The target was a PadR-type transcription regulator, annotated as containing the family's N-terminal domain. Its binding site spanned helices, strands and the loops between them, and the binder was an antibody Fv. All structures and effects described here came from computation, and none was measured in an experiment.

Target sequence: MVQRQLSSDLLRGHVDTMILKLLQSGDKYGYEISKLIYTNSNEQYEIKEATMYSSLKRLEKDGCIISYWGDATQGGRRKYYKITPIGEDTYTQNKNDWEQAKRILERLL

Starting Fv: VH: EVQLVQSGAEVKKPGESLKISCKGSGYSTGGLIIGWVRQMPGKGLEWMGIIALGNGKIRYSPSFQGQVTISADKSITTAYLQWSSLKASDTAMYYCARESNTRGGPFDYWGQGTLVTVSS VL: DIVMTQTPLSSPVTLGQPASISCRSSQSLLGGGGHSYLSWLQQRPGQPPRLLIYKASTRFSGVPDRFSGSGAGTDFTLKISRVEAEDVGVYYCMQTHSSPYTFGGGTKVEIK

Folding the sequences together gives this model.
């Protein structure tokens, strides 16, 4: 059976929360985030670079994450992202809202 | 340039309310996080909490949860620290500081401080 | 809560001589970029704190190069290579790795 990727439109509204979840386990750079979204979704969601960096920019503007440059590596410096206490609270709220929405939709779909 | 200007010193009696301010300039309110820090007379620094001006969300230190209210007015780039009923033990210097994720480190710019004196 | 322990409590220093301040955290302050979320602040008498060093070793803009920070993880050091009269004050380490953010107890640098 060929496994089909989910529509990006269905998942796009949750990208902020996906990124916050990943950053709870430690600071990460952009490629690492996109790779983890892909592998953790069992290869069913390949986030576009533009979508991911738009979310990172919004999260940073909202104070949910901060960024900094890591040490130089073979490919140059990488921009790392760290979740803030505001971001941790935002993740928790968004997760709770999704759980409620999931229960509602299960009754109606 | 980045500046944080705090409201002036306050002399109050126990039981009175108080709201002090921290007005920022020289930067965008987007991504701005303002923290409040207490310094009791002759003592060190204590983190009270932070507020993200972009969305108004707050994280308090557990030691200050329920003791003070942190708030902001995004339209004038101002954060506030407020007591509903002051105690003598609230006598301290109160600083605001910004948390920046661009060129500076955490708490890269500090306000001048607001001395709050609570006495009978 | 992450406990920050500073030593010494007081550091009287002869002008022009070096000073060294230690800060130890009860938990690792390492972040993903190989940096530690450790800052050093200076508070001169009667003034607000000011940032000297962040990410353990990065000097903040405008801070003289006689100030240097070192260490990673749990053990950190601030050094002043040649103490000047304007360096008198209290120095604090601060962690922003985890909420609640916490400070060391402070080290008073004074001229003897």
């Amino acid at each position: 059976m060929v496994q089909r990727q989910l529509s990006s439109d269905l998942l796009r509204g949750h990208v902020d929360t996906m990124i916050l979840k990943l950053l709870q386990s430690g600071d990460k750079y952009g490629y690492e985030i996109s790779k983890l979204i892909y592998t953790n979704s069992n290869e069913q969601y390949e986030i576009k670079e533009a979508t991911m960096y738009s979310s990172l920019k919004r999260l940073e503007k909202d104070g949910c994450i901060i960024s900094y440059w890591g040490d130089a590596t073979q490919g140059g410096r990488r921009k790392y992202y760290k979740i803030t206490p505001i971001g941790e609270d935002t993740y928790t709220q968004n997760k709770n809202d999704w759980e409620q929405a999931k229960r509602i939709l299960e009754r109606l779909l | 340039e980045v500046q944080l200007v705090q409201s002036g010193a306050e002399v109050k009696k126990p039981g009175e309310s108080l709201k002090i301010s921290c007005k920022g300039s020289g930067y965008s309110t987007g991504g701005l996080i303002i923290g409040w820090v207490r310094q009791m007379p002759g003592k060190g620094l204590e983190w009270m909490g932070i507020i993200a001006l972009g969305n108004g969300k707050i994280r308090y230190s557990p030691s200050f949860q329920g003791q003070v209210t942190i708030s902001a007015d995004k339209s004038i780039t101002t954060a506030y620290l407020q007591w509903s009923s002051l105690k003598a033990s609230d006598t301290a210097m109160y600083y605001c500081a910004r948390e920046s994720n661009t060129r500076g480190g955490p708490f890269d710019y500090w306000g001048q401080g607001t001395l709050v004196t609570v006495s009978s | 809560d992450i406990v920050m322990t500073q030593t010494p409590l007081s550091s009287p220093v002869t002008l022009g001589q070096p000073a060294s301040i230690s800060c130890r955290s009860s938990q690792s302050l390492l972040g993903g970029g190989g940096h530690s979320y450790l800052s050093w602040l200076q508070q001169r008498p009667g003034q607000p704190p000011r940032l000297l060093i962040y990410k353990a070793s990065t000097r903040f803009s405008g801070v003289p190069d006689r100030f240097s920070g070192s260490g990673a993880g749990t053990d950190f050091t601030l050094k002043i290579s040649r103490v000047e009269a304007e360096d008198v004050g209290v120095y604090y380490c601060m962690q922003t790795h985890s909420s609640p953010y916490t400070f060391g107890g402070g080290t008073k640098v004074e001229i003897k």

Residues are numbered sequentially along each chain, with H: marking the heavy chain, L: the light chain and no prefix the target. In the starting model, the heavy chain met Asp62, Gly63, Ile66 and the helix from Pro85 to Thr90. CDR-L1 lay against Asp27 and Tyr68, while CDR-L3 reached Lys82 and Pro85. Each step was compared with the parent sequence, the best design up to that point.

Step 1 put aspartate in place of H:Gly30 in CDR-H1, and predicted binding improved. Glycine had only grazed Lys61, whereas aspartate packed against it. An acid beside a lysine plausibly outweighed the loss of a backbone hydrogen bond from L:Thr96 to Lys82. The mutation was kept.

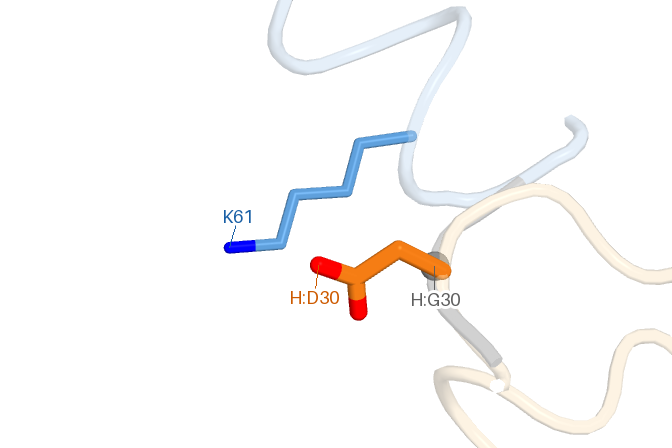
Aspartate in place of H:Gly30 beside Lys61, with the old residue gray, the new one orange and the target blue. Dashes in these pictures mark polar contacts in a single prediction; the text goes by what most predictions agree on, which may be fewer bonds.

Step 2, leucine in place of L:Ser99 in CDR-L3, greatly reduced predicted binding. Serine had rested against Pro85, and the variant could not be placed reliably on the target. Leucine may have been too bulky, though there was no dependable structure to confirm it. Serine stayed.

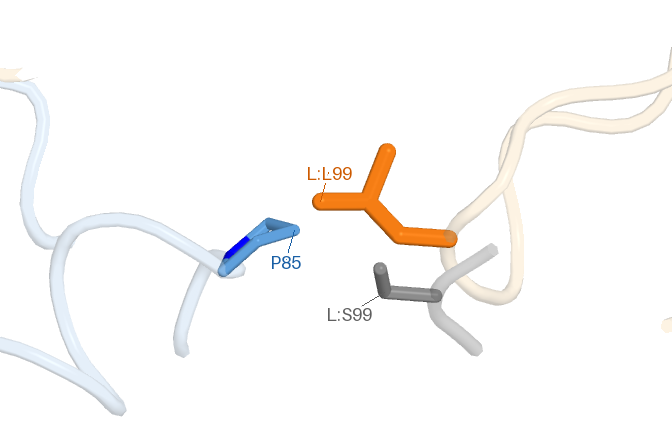
Leucine in place of L:Ser99, shown with Pro85.

With valine in place of L:His35 in CDR-L1, step 3 improved predicted binding. Both residues packed against Tyr68, and nearby L:Tyr37 stopped packing against Asp27. A compact nonpolar group may have suited the aromatic ring, but the contacts did not clearly explain the gain. Valine joined the parent sequence.

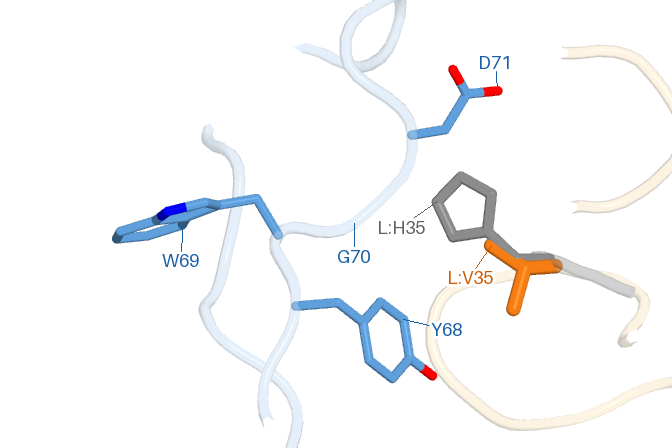
Valine in place of L:His35, shown with Tyr68, Trp69, Gly70 and Asp71.

In step 4, phenylalanine in place of H:Ile50 in CDR-H2 reduced predicted binding sharply. Isoleucine had covered Pro85 and Ile86, while phenylalanine gave no trustworthy model of the complex. Since both are hydrophobic, the ring's size and shape were the likelier problem. Isoleucine was retained.

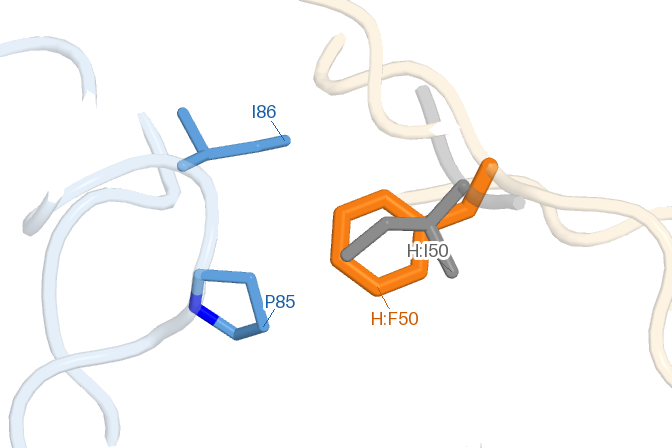
Phenylalanine in place of H:Ile50, shown with Pro85 and Ile86.

Step 5 combined threonine in place of H:Ile33 in CDR-H1 with aspartate in place of L:Tyr37 in CDR-L1, and predicted binding was reduced. Threonine lost isoleucine's contact with Gly63. Aspartate formed a salt bridge with Lys82 but gave up tyrosine's hydrogen bonds to Asp27 and Tyr68, along with its packing against Tyr68. Either mutation could have been responsible, and neither was kept.

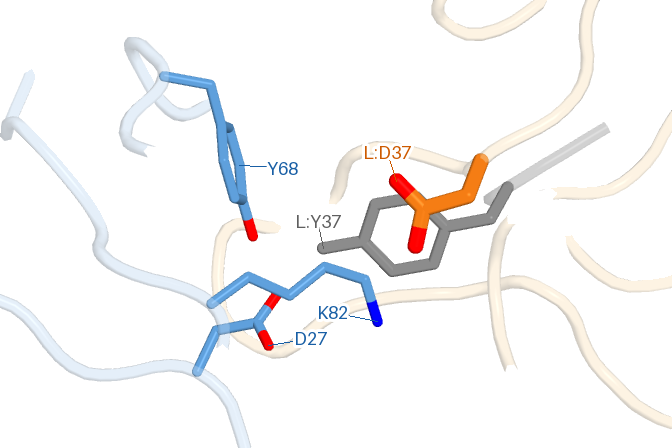
Aspartate in place of L:Tyr37, shown with Asp27, Tyr68 and Lys82.

Tyrosine in place of H:Arg59 in CDR-H2 reduced predicted binding in step 6. The ring still touched Pro85, but arginine's salt bridges to Glu88 and Asp89 were gone, as was the contact of H:Ala52 with Ile86. Gains elsewhere, including a hydrogen bond from L:Ser99 to Glu88, did not compensate. This acidic patch apparently favored a positive partner, and arginine remained.

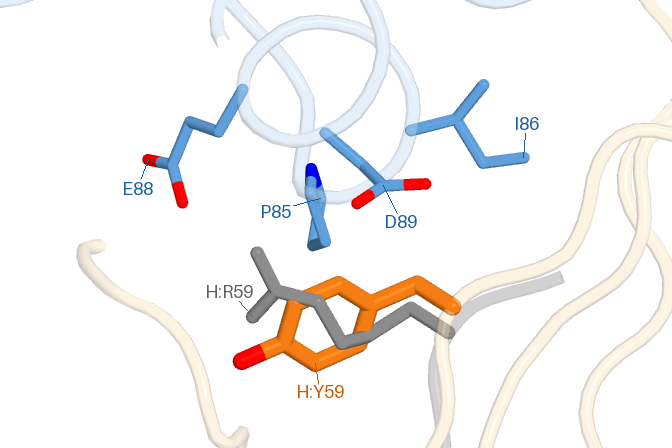
Tyrosine in place of H:Arg59, shown with Pro85, Ile86, Glu88 and Asp89.

Step 7 introduced tryptophan in place of L:His97 in CDR-L3, which reduced predicted binding. The backbone hydrogen bond to Lys82 survived, and tryptophan added packing against that residue. The contacts therefore left the decline unexplained, a reminder that extra contact need not help. The mutation was dropped.

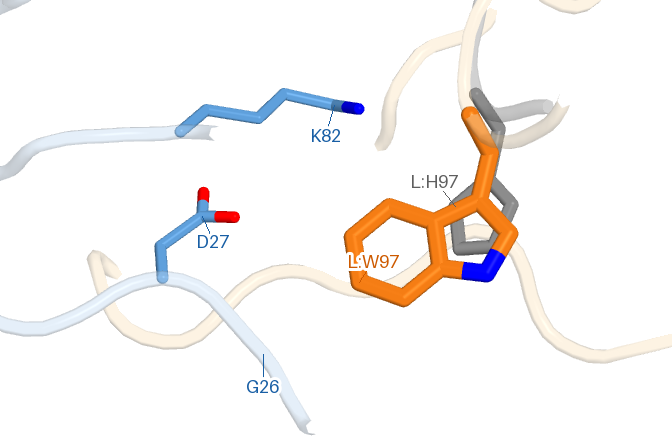
Tryptophan in place of L:His97, shown with Gly26, Asp27 and Lys82.

When step 8 put valine in place of H:Lys57 in CDR-H2, predicted binding was greatly reduced. Valine touched Ile86 as lysine had, but neighboring H:Asn55 lost its hydrogen bond to the Asp62 backbone. A short, uncharged side chain branching near the backbone may have unsettled the loop. Lysine stayed.

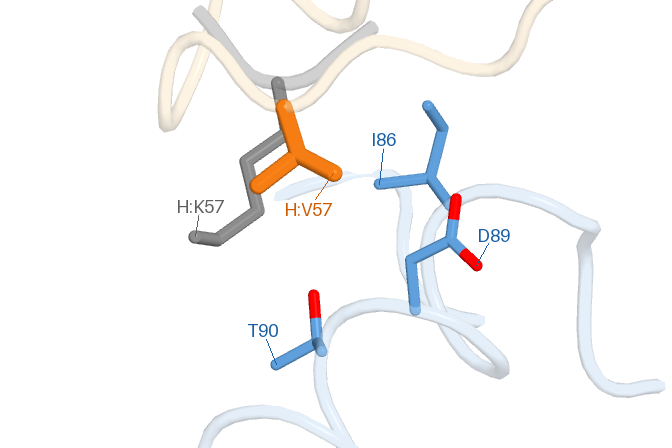
Valine in place of H:Lys57, shown with Ile86, Asp89 and Thr90.

Step 9, arginine in place of H:Gly54 in CDR-H2, improved predicted binding. Glycine had scarcely reached Lys61 and Asp62, whereas arginine lay along Lys61 and formed a salt bridge with Asp62. H:Lys57 also regained a hydrogen bond to Thr90 seen in the starting model, while H:Ala52 left Ile86. The new charge pair probably drove the gain, and arginine was carried forward.

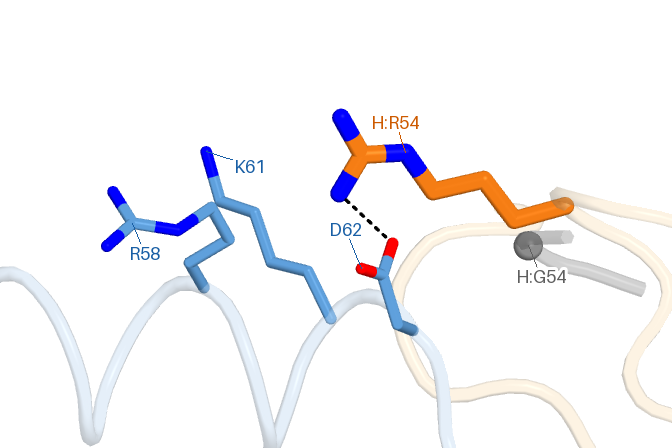
Arginine in place of H:Gly54, shown with Arg58, Lys61 and Asp62.

In step 10, glutamine in place of H:Asp30 reduced predicted binding. Packing against Lys61 persisted, and a backbone hydrogen bond to Tyr68 moved from L:Gly32 to L:Gly33. Aspartate had now outperformed both glycine and a neutral amide, suggesting that its charge mattered beyond simple contact. It remained in the parent sequence.

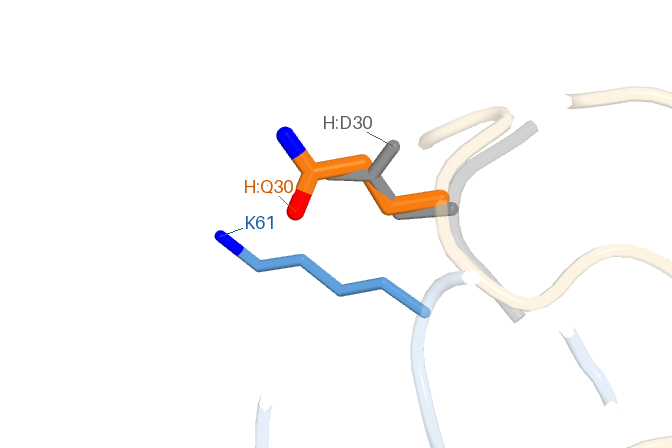
Glutamine in place of H:Asp30, shown with Lys61.

Lysine in place of L:Gly31 in CDR-L1 reduced predicted binding in step 11. Glycine had only brushed Asp27 and Tyr68. Lysine reached Gly26, but adjacent L:Gly32 lost its backbone hydrogen bonds to Asp27 and Tyr68. Farther away, H:Arg59 lost its salt bridge to Glu88 and H:Asp30 gained one to Lys61. Glycine, which was retained, may have allowed a loop shape that presented the backbone to the target.

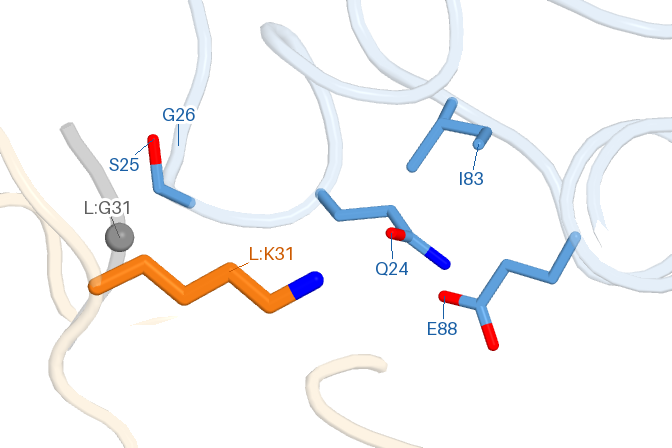
Lysine in place of L:Gly31, with the old binder overlaid on the new pose, shown with Gln24, Ser25, Gly26, Ile83 and Glu88.

Step 12 put tyrosine in place of L:Gly34 in the same loop and left predicted binding essentially unchanged. A marginal contact with Asp71 gave way to packing against Gln74, while H:Ala52 met Ile86 and L:Val35 met Gly70. There seemed to be room for a ring but no net benefit, so the parent sequence stood.

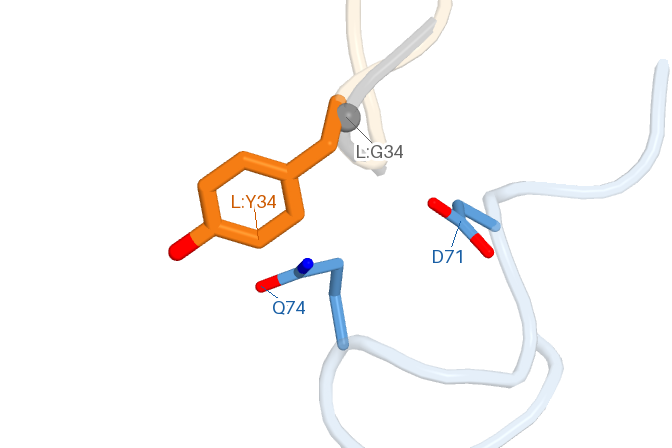
Tyrosine in place of L:Gly34, shown with Asp71 and Gln74.

With leucine in place of H:Lys57 in step 13, predicted binding was reduced. Leucine preserved the Ile86 contact but could not hydrogen bond to Thr90, and the backbone bond to Tyr68 again shifted from L:Gly32 to L:Gly33. Valine had fared badly even against a parent lacking the Thr90 bond, so lysine's length or charge probably mattered too. Lysine was kept.

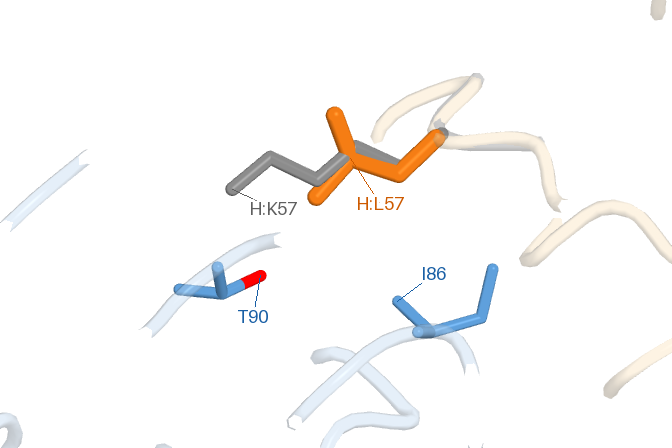
Leucine in place of H:Lys57, shown with Ile86 and Thr90.

Step 14 paired leucine in place of H:Glu99 in CDR-H3 with leucine in place of L:Tyr37, and predicted binding improved. Glutamate had hardly touched Ile66, and its replacement made no consistent target contact. L:Leu37 still packed against Tyr68 and Lys82, without tyrosine's hydrogen bonds or its contact with Asp27. L:Gly32 also lost its bond to Asp27, while the L:Gly33 backbone bonded to Tyr80 and L:Val35 met Gly70. Removing a poorly paired charge or resettling CDR-L1 could have helped, but neither mutation was tested alone. Both were kept.

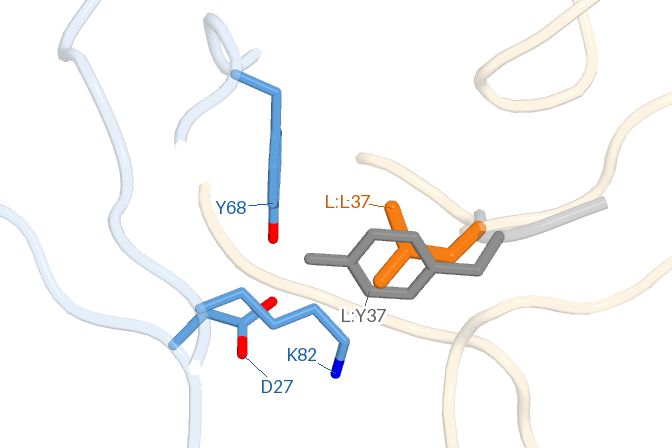
Leucine in place of L:Tyr37, shown with Asp27, Tyr68 and Lys82.

The best design of the series thus carried H:Asp30, H:Arg54, H:Leu99, L:Val35 and L:Leu37. Its predicted binding was greatly improved over the start, and its interface was modelled with confidence.

Final Fv: VH: EVQLVQSGAEVKKPGESLKISCKGSGYSTDGLIIGWVRQMPGKGLEWMGIIALRNGKIRYSPSFQGQVTISADKSITTAYLQWSSLKASDTAMYYCARLSNTRGGPFDYWGQGTLVTVSS VL: DIVMTQTPLSSPVTLGQPASISCRSSQSLLGGGGVSLLSWLQQRPGQPPRLLIYKASTRFSGVPDRFSGSGAGTDFTLKISRVEAEDVGVYYCMQTHSSPYTFGGGTKVEIK

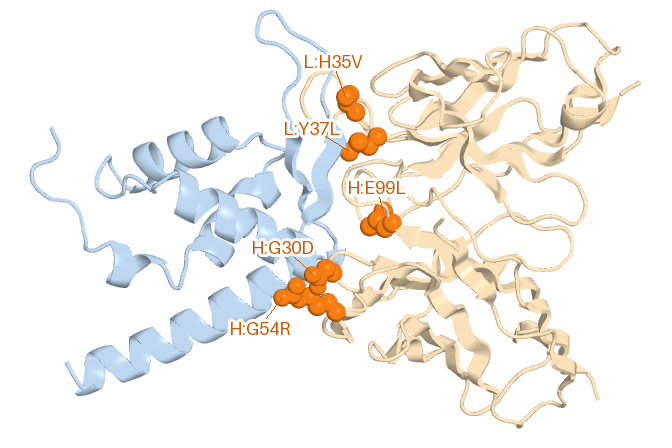
The whole final complex, with the target pale blue, the binder pale orange and side chains that differ from the start as orange spheres.

Overall, the predictions favored complementary charges on the heavy chain: an acid at H:30 for Lys61, arginine at H:54 for Asp62, and arginine at H:59 for Glu88 and Asp89. At H:57 they favored lysine, whose long chain and polar tip spanned Ile86 and Thr90. Moderately sized aliphatic residues supplied packing, with H:Ile50 on Pro85 and Ile86 and L:Val35 on Tyr68. H:Ile33 on Gly63, L:Leu37 on Tyr68 and Lys82, and H:Leu99 were supported only by paired mutations.

The predictions disfavored replacing the charges at H:30, H:57 or H:59 with neutral side chains, adding bulk beside Pro85 at H:50 or L:99, and putting tryptophan at L:97. In CDR-L1, which met the target partly through its backbone, they tolerated a ring at L:34 but preferred flexible glycine to lysine at L:31.